Antibody mutations against a LytTr DNA-binding domain-containing protein

The target was a LytTr DNA-binding domain-containing protein from Paenibacillus, represented by this sequence: MLSVTTSQDGGKIEDIHIENIFYMAWEGTIDRSIIYSTEGTYYLPGPVKYWLNAINNMGYKFLHVDRATIINTENVVSVNSIYKEAYFESEITKRSVRCEIVNHRYKSFMEELTVMNPRVVLT

The starting antibody Fv, with each chain numbered sequentially, was: VH: QVQLVQSGAEVKKPGASVKVSCKASGYTFTDDYIHWVRQAPGQGLEWVGWIRIGSGDTFYAQKFRGRVTMTRDTSISTAYMELSRLRSDDTAVYYCARLGPNPGSLAFEYWGRGTLVTVSS VL: QAVLTQPPSVSGAPGQRVTISCTGSSSNSRRFYGVHWYQQLPGTAPKLLIYGNNKRPSGVPDRFSGSKSGTSASLAITGLQAEDEADYYCQSHVIGEPYLVFGGGTQLTVL

Here is the predicted structure of the unmutated complex.
Amino acid sequence: MLSVTTSQDGGKIEDIHIENIFYMAWEGTIDRSIIYSTEGTYYLPGPVKYWLNAINNMGYKFLHVDRATIINTENVVSVNSIYKEAYFESEITKRSVRCEIVNHRYKSFMEELTVMNPRVVLT
Amino acid sequence: QVQLVQSGAEVKKPGASVKVSCKASGYTFTDDYIHWVRQAPGQGLEWVGWIRIGSGDTFYAQKFRGRVTMTRDTSISTAYMELSRLRSDDTAVYYCARLGPNPGSLAFEYWGRGTLVTVSS
Amino acid sequence: QAVLTQPPSVSGAPGQRVTISCTGSSSNSRRFYGVHWYQQLPGTAPKLLIYGNNKRPSGVPDRFSGSKSGTSASLAITGLQAEDEADYYCQSHVIGEPYLVFGGGTQLTVL
């Protein structure tokens, strides 16, 4: 469980399941990390570097996809090698949630991802 | 109706640069990718690379790295491909193309009409 | 780099069936993912005929069909018509590789 807010300026405090998180991205214009999950979009103070350490110390397997974005490797279903994008479901549509992997991290990211989640389908 | 409208034919000398445009309409330009494919006269299709419109990230086929630059202007829904240090064997029709029927297929359902670039001394 | 090989030309009479092959290089142990097929009439842009080995986009007649077995894919055209005279290209990528590959093209002549 992780306590989060429902808006960038606070709103309501809610508890969410960390295992339902797809990815988190730091947004400097609002000074918040944004959480994208099965349950919706939520907010935390502080950068994803801080939250990466905190979440992984709880036994989860999040990785950087770029400097400002971390992905929950256990929720990744497939990675598209042409676009270097991770997907969280098998039937991909234009509405599917996706997370981009920055080009210069892609090779090392894929090496770590396949160890952490050997079920990931590479396409 | 998805449309990709390309700039007109160009004639260039060796050593020059060319910038081809591709104006998109009929879909949400910022949510997608534009690919570039070229075809020399009497020859086959050759993939050049892609640009991710939202982020501006690019990926180029190895043959073109160092000479090609892909950009976009989201305010006018237009993608660009610039090829520098032109040679006579860069003479080709340059197509922009977009994926469909679904993004996971990696097939090109939508094509511009092409832009002929002629490189001659 | 991976290569897709097509015959340079094929021919057939009106009403006949023709096939065009698309074969991945034997030196590459990786699998090509989905094979797509395009028709190109002279002076025009390519038109998608088949995607994902065997699927037809809306508006493509069912006399165009595709299949894939191992490292080889095939486009079949039945009920051959004069307007089918065109160049045909296959296209794919190797699973895990970041680049797209076109076949060399096949010129179809309708006799």
């Amino acid at each position: 469980m992780l306590s989060v807010t429902t808006s960038q300026d606070g709103g309501k405090i809610e508890d969410i399941h960390i295992e339902n998180i797809f990815y988190m991205a730091w947004e400097g214009t609002i000074d918040r990390s944004i959480i994208y999950s099965t349950e919706g979009t939520y907010y935390l103070p502080g950068p994803v570097k801080y939250w990466l350490n905190a979440i992984n110390n709880m036994g989860y397997k999040f990785l950087h996809v770029d400097r400002a974005t971390i992905i929950n490797t256990e929720n990744v279903v497939s990675v598209n090698s042409i676009y270097k994008e991770a997907y969280f479901e098998s039937e991909i549509t234009k509405r599917s949630v996706r997370c981009e992997i920055v080009n210069h991290r892609y090779k090392s990211f894929m090496e770590e991802l396949t160890v952490m989640n050997p079920r990931v389908v590479l396409t | 109706q998805v449309q990709l409208v390309q700039s007109g034919a160009e004639v260039k000398k060796p050593g020059a640069s060319v910038k081809v445009s591709c104006k998109a309409s009929g879909y949400t330009f910022t949510d997608d990718y534009i690919h570039w494919v070229r075809q020399a006269p009497g020859q086959g299709l050759e993939w050049v690379g892609w640009i991710r419109i939202g982020s501006g990230d690019t990926f180029y086929a190895q043959k073109f790295r160092g000479r090609v630059t892909m950009t976009r202007d989201t305010s006018i829904s237009t993608a660009y491909m610039e090829l520098s240090r032109l040679r006579s064997d860069d003479t080709a029709v340059y197509y922009c193309a977009r994926l469909g029927p679904n993004p996971g297929s990696l097939a090109f359902e939508y094509w511009g009409r092409g832009t002929l670039v002629t490189v001659s001394s | 780099q991976a290569v897709l090989t097509q015959p340079p030309s094929v021919s057939g009479a009106p009403g006949q069936r023709v096939t065009i092959s698309c074969t991945g290089s034997s030196s590459n142990s990786r699998r090509f993912y989905g094979v797509h097929w395009y028709q190109q009439l002279p002076g025009t842009a390519p038109k998608l005929l088949i995607y994902g080995n065997n699927k037809r986009p809306s508006g493509v007649p069912d006399r165009f069909s595709g299949s894939k077995s191992g490292t080889s894919a095939s486009l079949a055209i039945t009920g051959l018509q004069a307007e089918d005279e065109a160049d045909y290209y296959c296209q794919s990528h190797v699973i895990g590789e970041p680049y797209l590959v076109f076949g060399g093209g096949t010129q179809l002549t309708v006799l």

All structures and binding effects described here were predicted by computation, and none was measured.

The first mutant carried heavy Ser55Arg, replacing a CDR-H2 serine that grazed target Glu100. It was predicted to bind about as strongly as the starting design, which remained the baseline. The arginine formed a salt bridge with Glu100, but perhaps added little because heavy Arg52 already paired with that carboxylate.

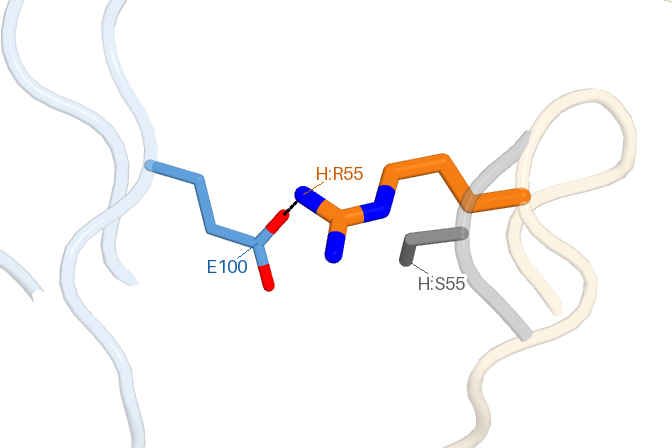
Heavy Ser55Arg beside target Glu100, with the old side chain gray, the new one orange and the target blue. Throughout, dashed lines are the polar contacts of just the one model drawn; the text follows the consensus of the predictions, so the two can differ.

Heavy His35Phe changed a CDR-H1 histidine that packed against target Tyr83 and hydrogen-bonded to it. Predicted affinity decreased, and the mutation was dropped. The mutant could not be placed reliably, but a phenyl ring lacks the nitrogens needed for that hydrogen bond, which may explain the loss.

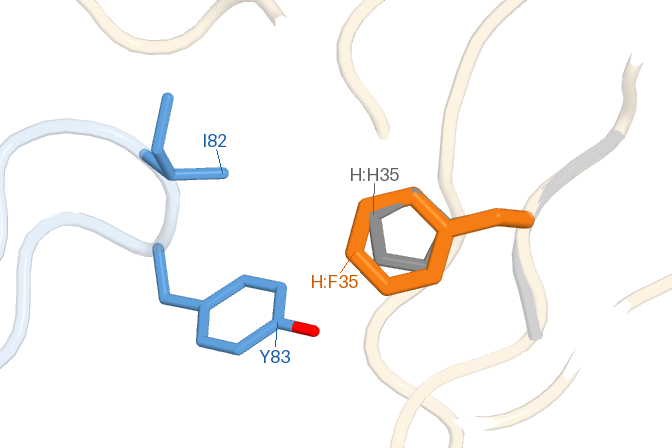
Heavy His35Phe laid onto the earlier pose, with target Ile82 and Tyr83.

Light His93Arg replaced a CDR-L3 histidine resting against target Ile82 and Thr123. It was predicted to be detrimental to binding and was not kept. Its contacts were uncertain, though a long, charged side chain may fit poorly where a compact ring had sat.

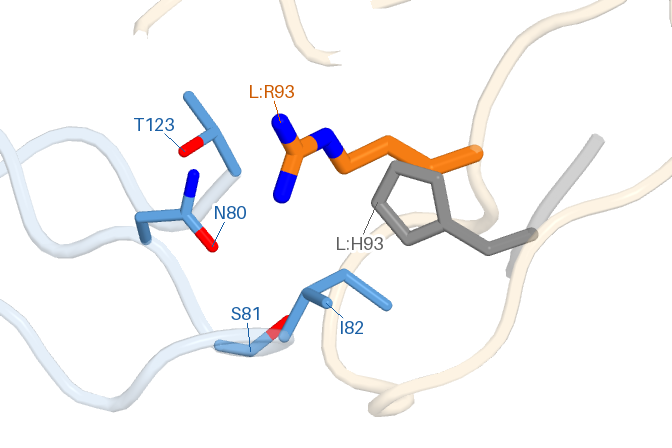
Light His93Arg with target Asn80, Ser81, Ile82 and Thr123.

Heavy Tyr33Leu altered a CDR-H1 tyrosine that lay against target Tyr83 and Glu85 and hydrogen-bonded to the latter. The modelled complex formed less readily, so tyrosine stayed. No dependable structure emerged, but leucine offers neither a flat ring nor a hydroxyl, and either loss could have mattered.

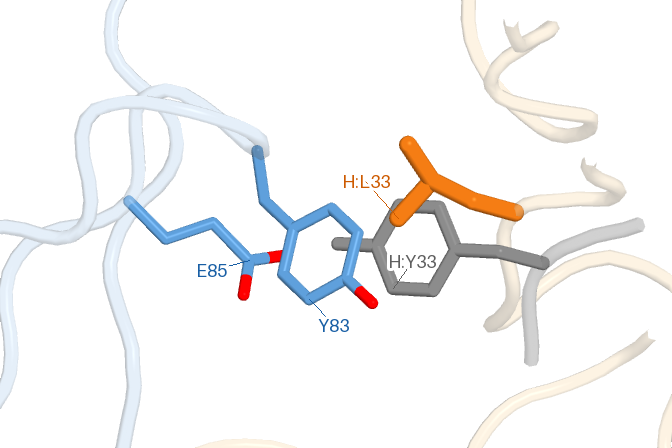
Heavy Tyr33Leu with target Tyr83 and Glu85.

Light Tyr99Ala shortened a CDR-L3 residue that only brushed target Ile82. The mutant was expected to bind less strongly and was set aside. Its placement was uncertain, and so faint an original contact does not explain the result. The ring may have supported the loop's shape.

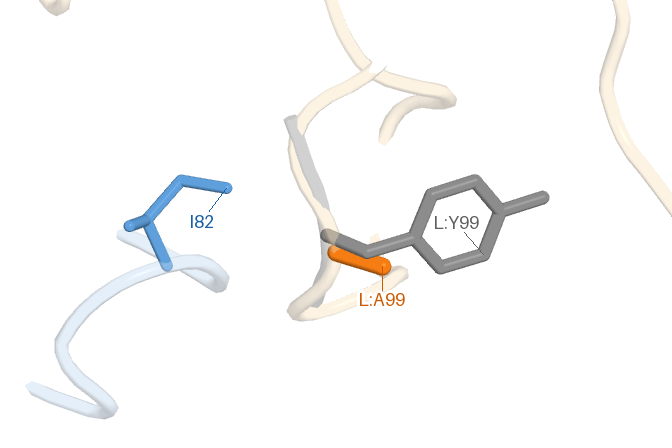
Light Tyr99Ala with target Ile82.

Light Tyr33His exchanged a CDR-L1 ring that leaned on target Thr123. Computed affinity was roughly maintained, and the baseline stood. Histidine packed against the same threonine, suggesting that a smaller ring sufficed.

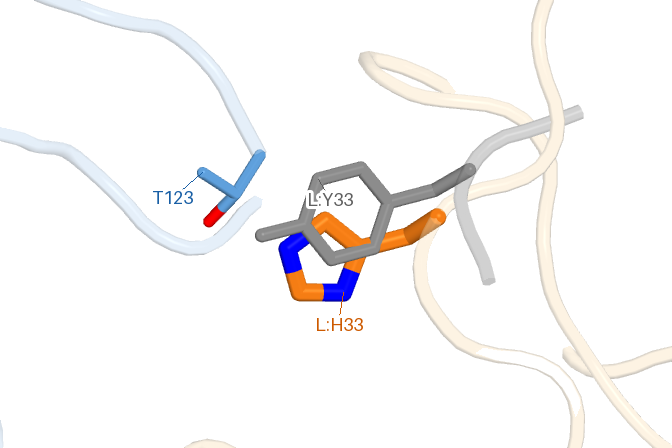
Light Tyr33His with target Thr123.

Light Ile95Thr changed a CDR-L3 side chain in hydrophobic contact with target Leu122. It was predicted to be about neutral for binding and was not carried forward. Threonine preserved the contact, probably because it shares isoleucine's branching at the beta carbon and retains a methyl group.

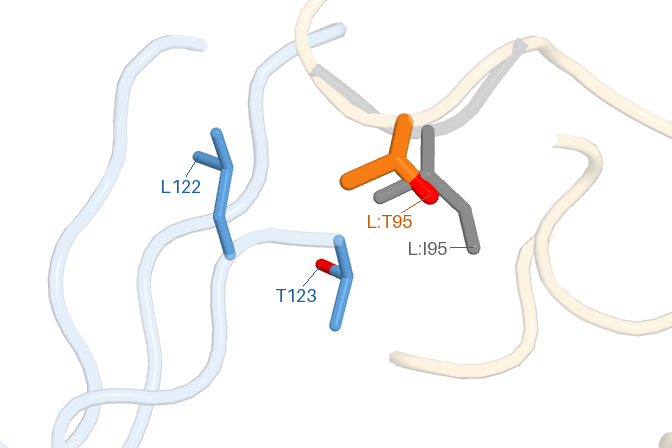
Light Ile95Thr with target Leu122 and Thr123.

Light Ile95Asn replaced the same isoleucine beside target Leu122. The complex was predicted to form less readily, and isoleucine was retained. The new contacts could not be established. Since threonine was tolerated, the likely problem was that asparagine is more polar still and lacks a branching methyl group to set against the leucine.

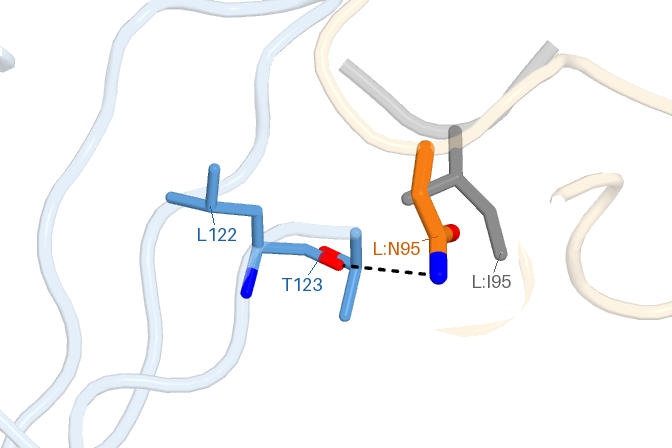
Light Ile95Asn with target Leu122 and Thr123.

Light Gly96Leu added a side chain where CDR-L3 skimmed target Ser81, Leu122 and Thr123. This mutant was predicted to bind less strongly and was discarded. Its binding geometry was unresolved, but leucine may have crowded the target or disfavored a backbone conformation open to glycine.

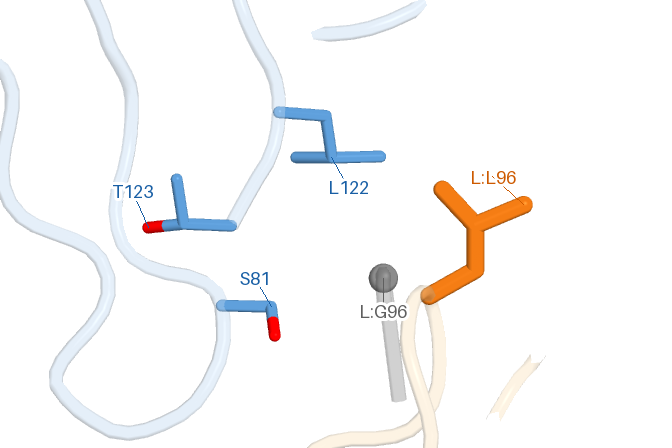
Light Gly96Leu laid onto the earlier pose, with target Ser81, Leu122 and Thr123.

Heavy Leu106Ile reshaped a CDR-H3 side chain that packed against target Ile82 and Tyr83. Predicted affinity increased, and the mutant became the baseline. Isoleucine touched the same two residues, so the contacts alone do not explain the gain. Branching closer to the backbone may have improved the fit or steadied the loop.

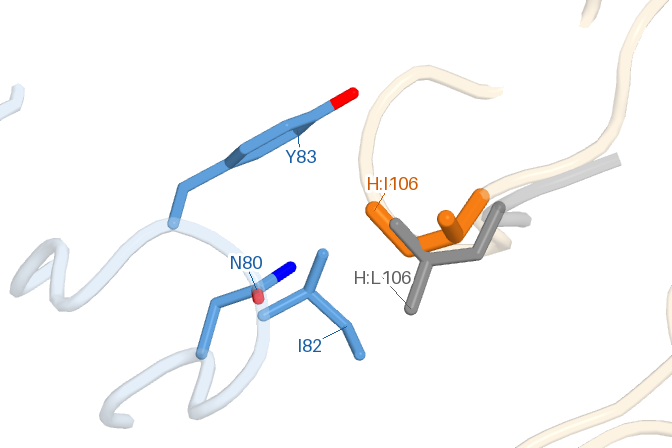
Heavy Leu106Ile with target Asn80, Ile82 and Tyr83.

Heavy Pro101Asp replaced a CDR-H3 proline that had no consistent contact with the target. It was predicted to benefit binding and joined Leu106Ile in the baseline. The aspartate only grazed target Ile92, Thr93 and Lys94. Elsewhere, heavy Tyr33 packed against target Glu85 and gained a hydrogen bond to target Arg98, while heavy Pro103 settled against target Ile92. Removing the proline may have let the loop adjust, and a negative charge plausibly suited a target loop bearing Lys94 and Arg95.

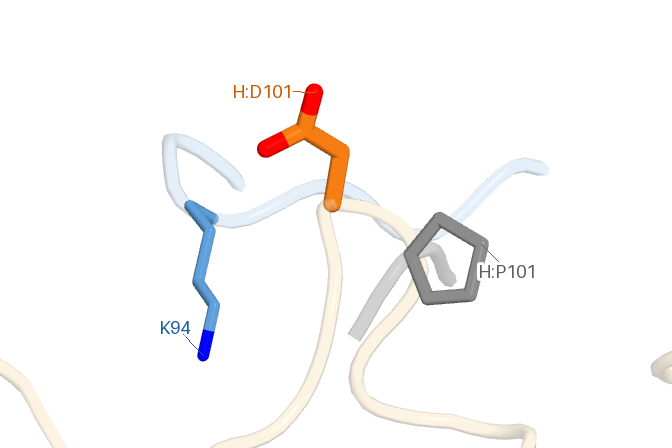
Heavy Pro101Asp with target Lys94.

Heavy Arg52Lys changed a CDR-H2 arginine that formed salt bridges with target Glu85 and Glu100, packed against the latter and hydrogen-bonded to the backbone of target Tyr83. The modelled complex formed far less readily, so arginine stayed. Lysine kept all these contacts, although heavy Tyr33 lost its hydrogen bond to target Arg98. That hardly accounts for so large an effect. Arginine's broad guanidinium group may engage several partners with better geometry than a single amino group can.

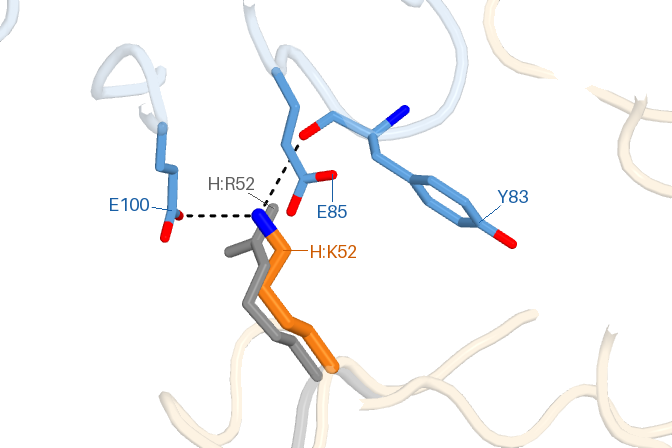
Heavy Arg52Lys with target Tyr83, Glu85 and Glu100.

Heavy Asp101Ala removed the carboxylate from the residue that brushed target Ile92, Thr93 and Lys94. The mutant was expected to bind less strongly, and aspartate was retained. Alanine made no lasting target contact. Heavy Tyr33 again lost its bond to target Arg98, although light His93 gained one to the backbone of target Thr123. The advantage of aspartate therefore seemed to involve its own side chain, beyond the mere removal of proline.

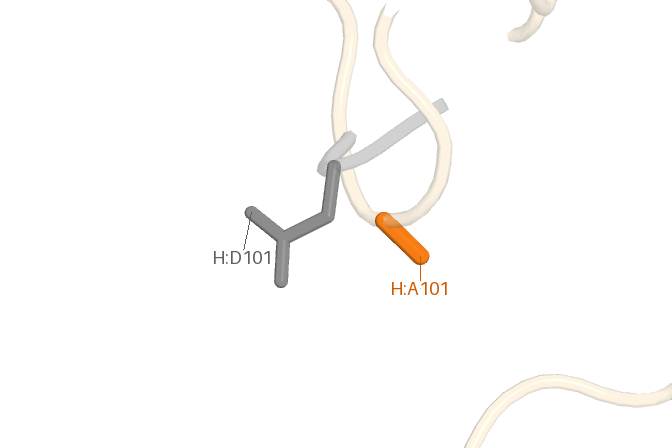
Heavy Asp101Ala, with the old binder laid onto the new pose and no target residue near enough to be drawn.

Heavy Pro103Ile replaced the CDR-H3 proline lying against target Ile92, Thr93 and Lys94. Computed affinity increased, and the mutation entered the baseline. Isoleucine kept those contacts, reached target Arg98 and made a backbone-to-backbone hydrogen bond with target Ile92. In addition, heavy Asp32 packed against target Lys94, the backbone of heavy Leu99 hydrogen-bonded to that lysine, and heavy Asp101 packed against target Thr93. Unlike proline, isoleucine has a backbone NH to donate, and this together with its larger hydrophobic surface probably helped the two loops fit together.

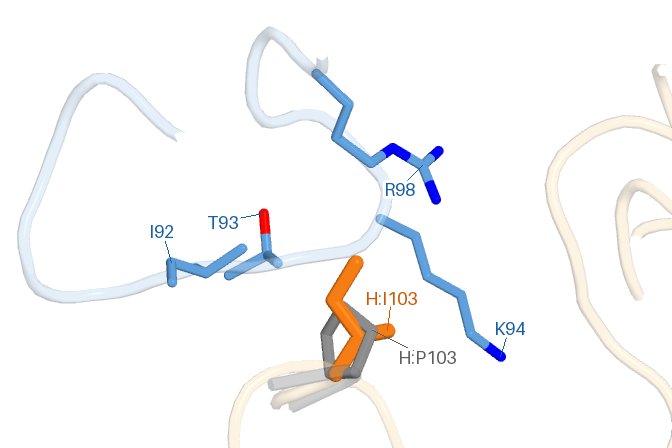
Heavy Pro103Ile with target Ile92, Thr93, Lys94 and Arg98.

Heavy Gly104Thr changed the neighboring glycine, which lightly touched target Ile92. It was predicted to be about neutral for binding and was not adopted. Threonine hydrogen-bonded to the backbone of Ile92, the backbone of heavy Gly100 bonded to target Lys94, and heavy Ile103 reached target Tyr87. These additions may have been offset by loop strain or by the cost of stripping water from polar groups.

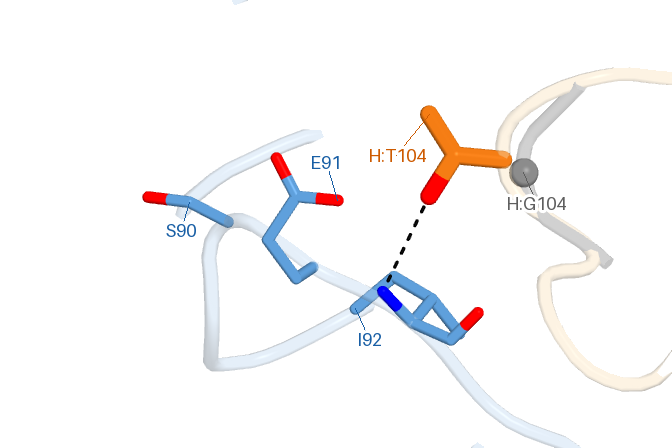
Heavy Gly104Thr with target Ser90, Glu91 and Ile92.

The best design overall carried heavy Pro101Asp/Pro103Ile/Leu106Ile and had a confidently modelled interface. It was predicted to bind far more strongly than the start, and its sequence was: VH: QVQLVQSGAEVKKPGASVKVSCKASGYTFTDDYIHWVRQAPGQGLEWVGWIRIGSGDTFYAQKFRGRVTMTRDTSISTAYMELSRLRSDDTAVYYCARLGDNIGSIAFEYWGRGTLVTVSS VL: QAVLTQPPSVSGAPGQRVTISCTGSSSNSRRFYGVHWYQQLPGTAPKLLIYGNNKRPSGVPDRFSGSKSGTSASLAITGLQAEDEADYYCQSHVIGEPYLVFGGGTQLTVL

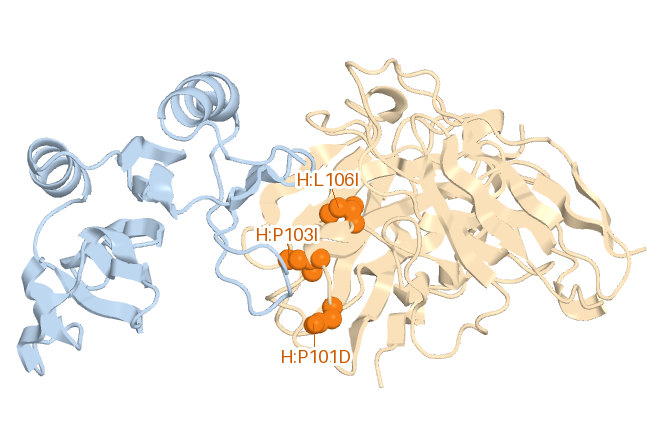
The final complex, with the target pale blue, the binder pale orange and the side chains that differ from the start as orange spheres.

Taken together, the predictions favored a binder that surrounded target Ile82 and Tyr83 with rings and aliphatic side chains. Heavy Tyr33, His35 and Trp50 and light His93 combined packing in this region with hydrogen bonds to the target, supported by heavy Leu99, heavy Ile106 and light Leu100. Beside that patch, target Glu85 and Glu100 strongly favored arginine over lysine at heavy 52. The target loop from Ile92 to Arg95 was best met by isoleucine at heavy 103, with its free backbone NH, and by acidic residues: in the final model, heavy Asp32 and Asp101 formed salt bridges with target Lys94 and Arg95, respectively. Near target Leu122 and Thr123, the predictions favored a beta-branched residue at light 95 and glycine at light 96, and accepted either tyrosine or histidine at light 33.

The predictions weighed against giving up the polar rings at heavy 33, heavy 35 and light 93, trimming light Tyr99 or heavy Asp101 to alanine, placing asparagine at light 95 and adding bulk at light 96. Extra polar contacts from heavy 55 or 104 brought no clear predicted gain.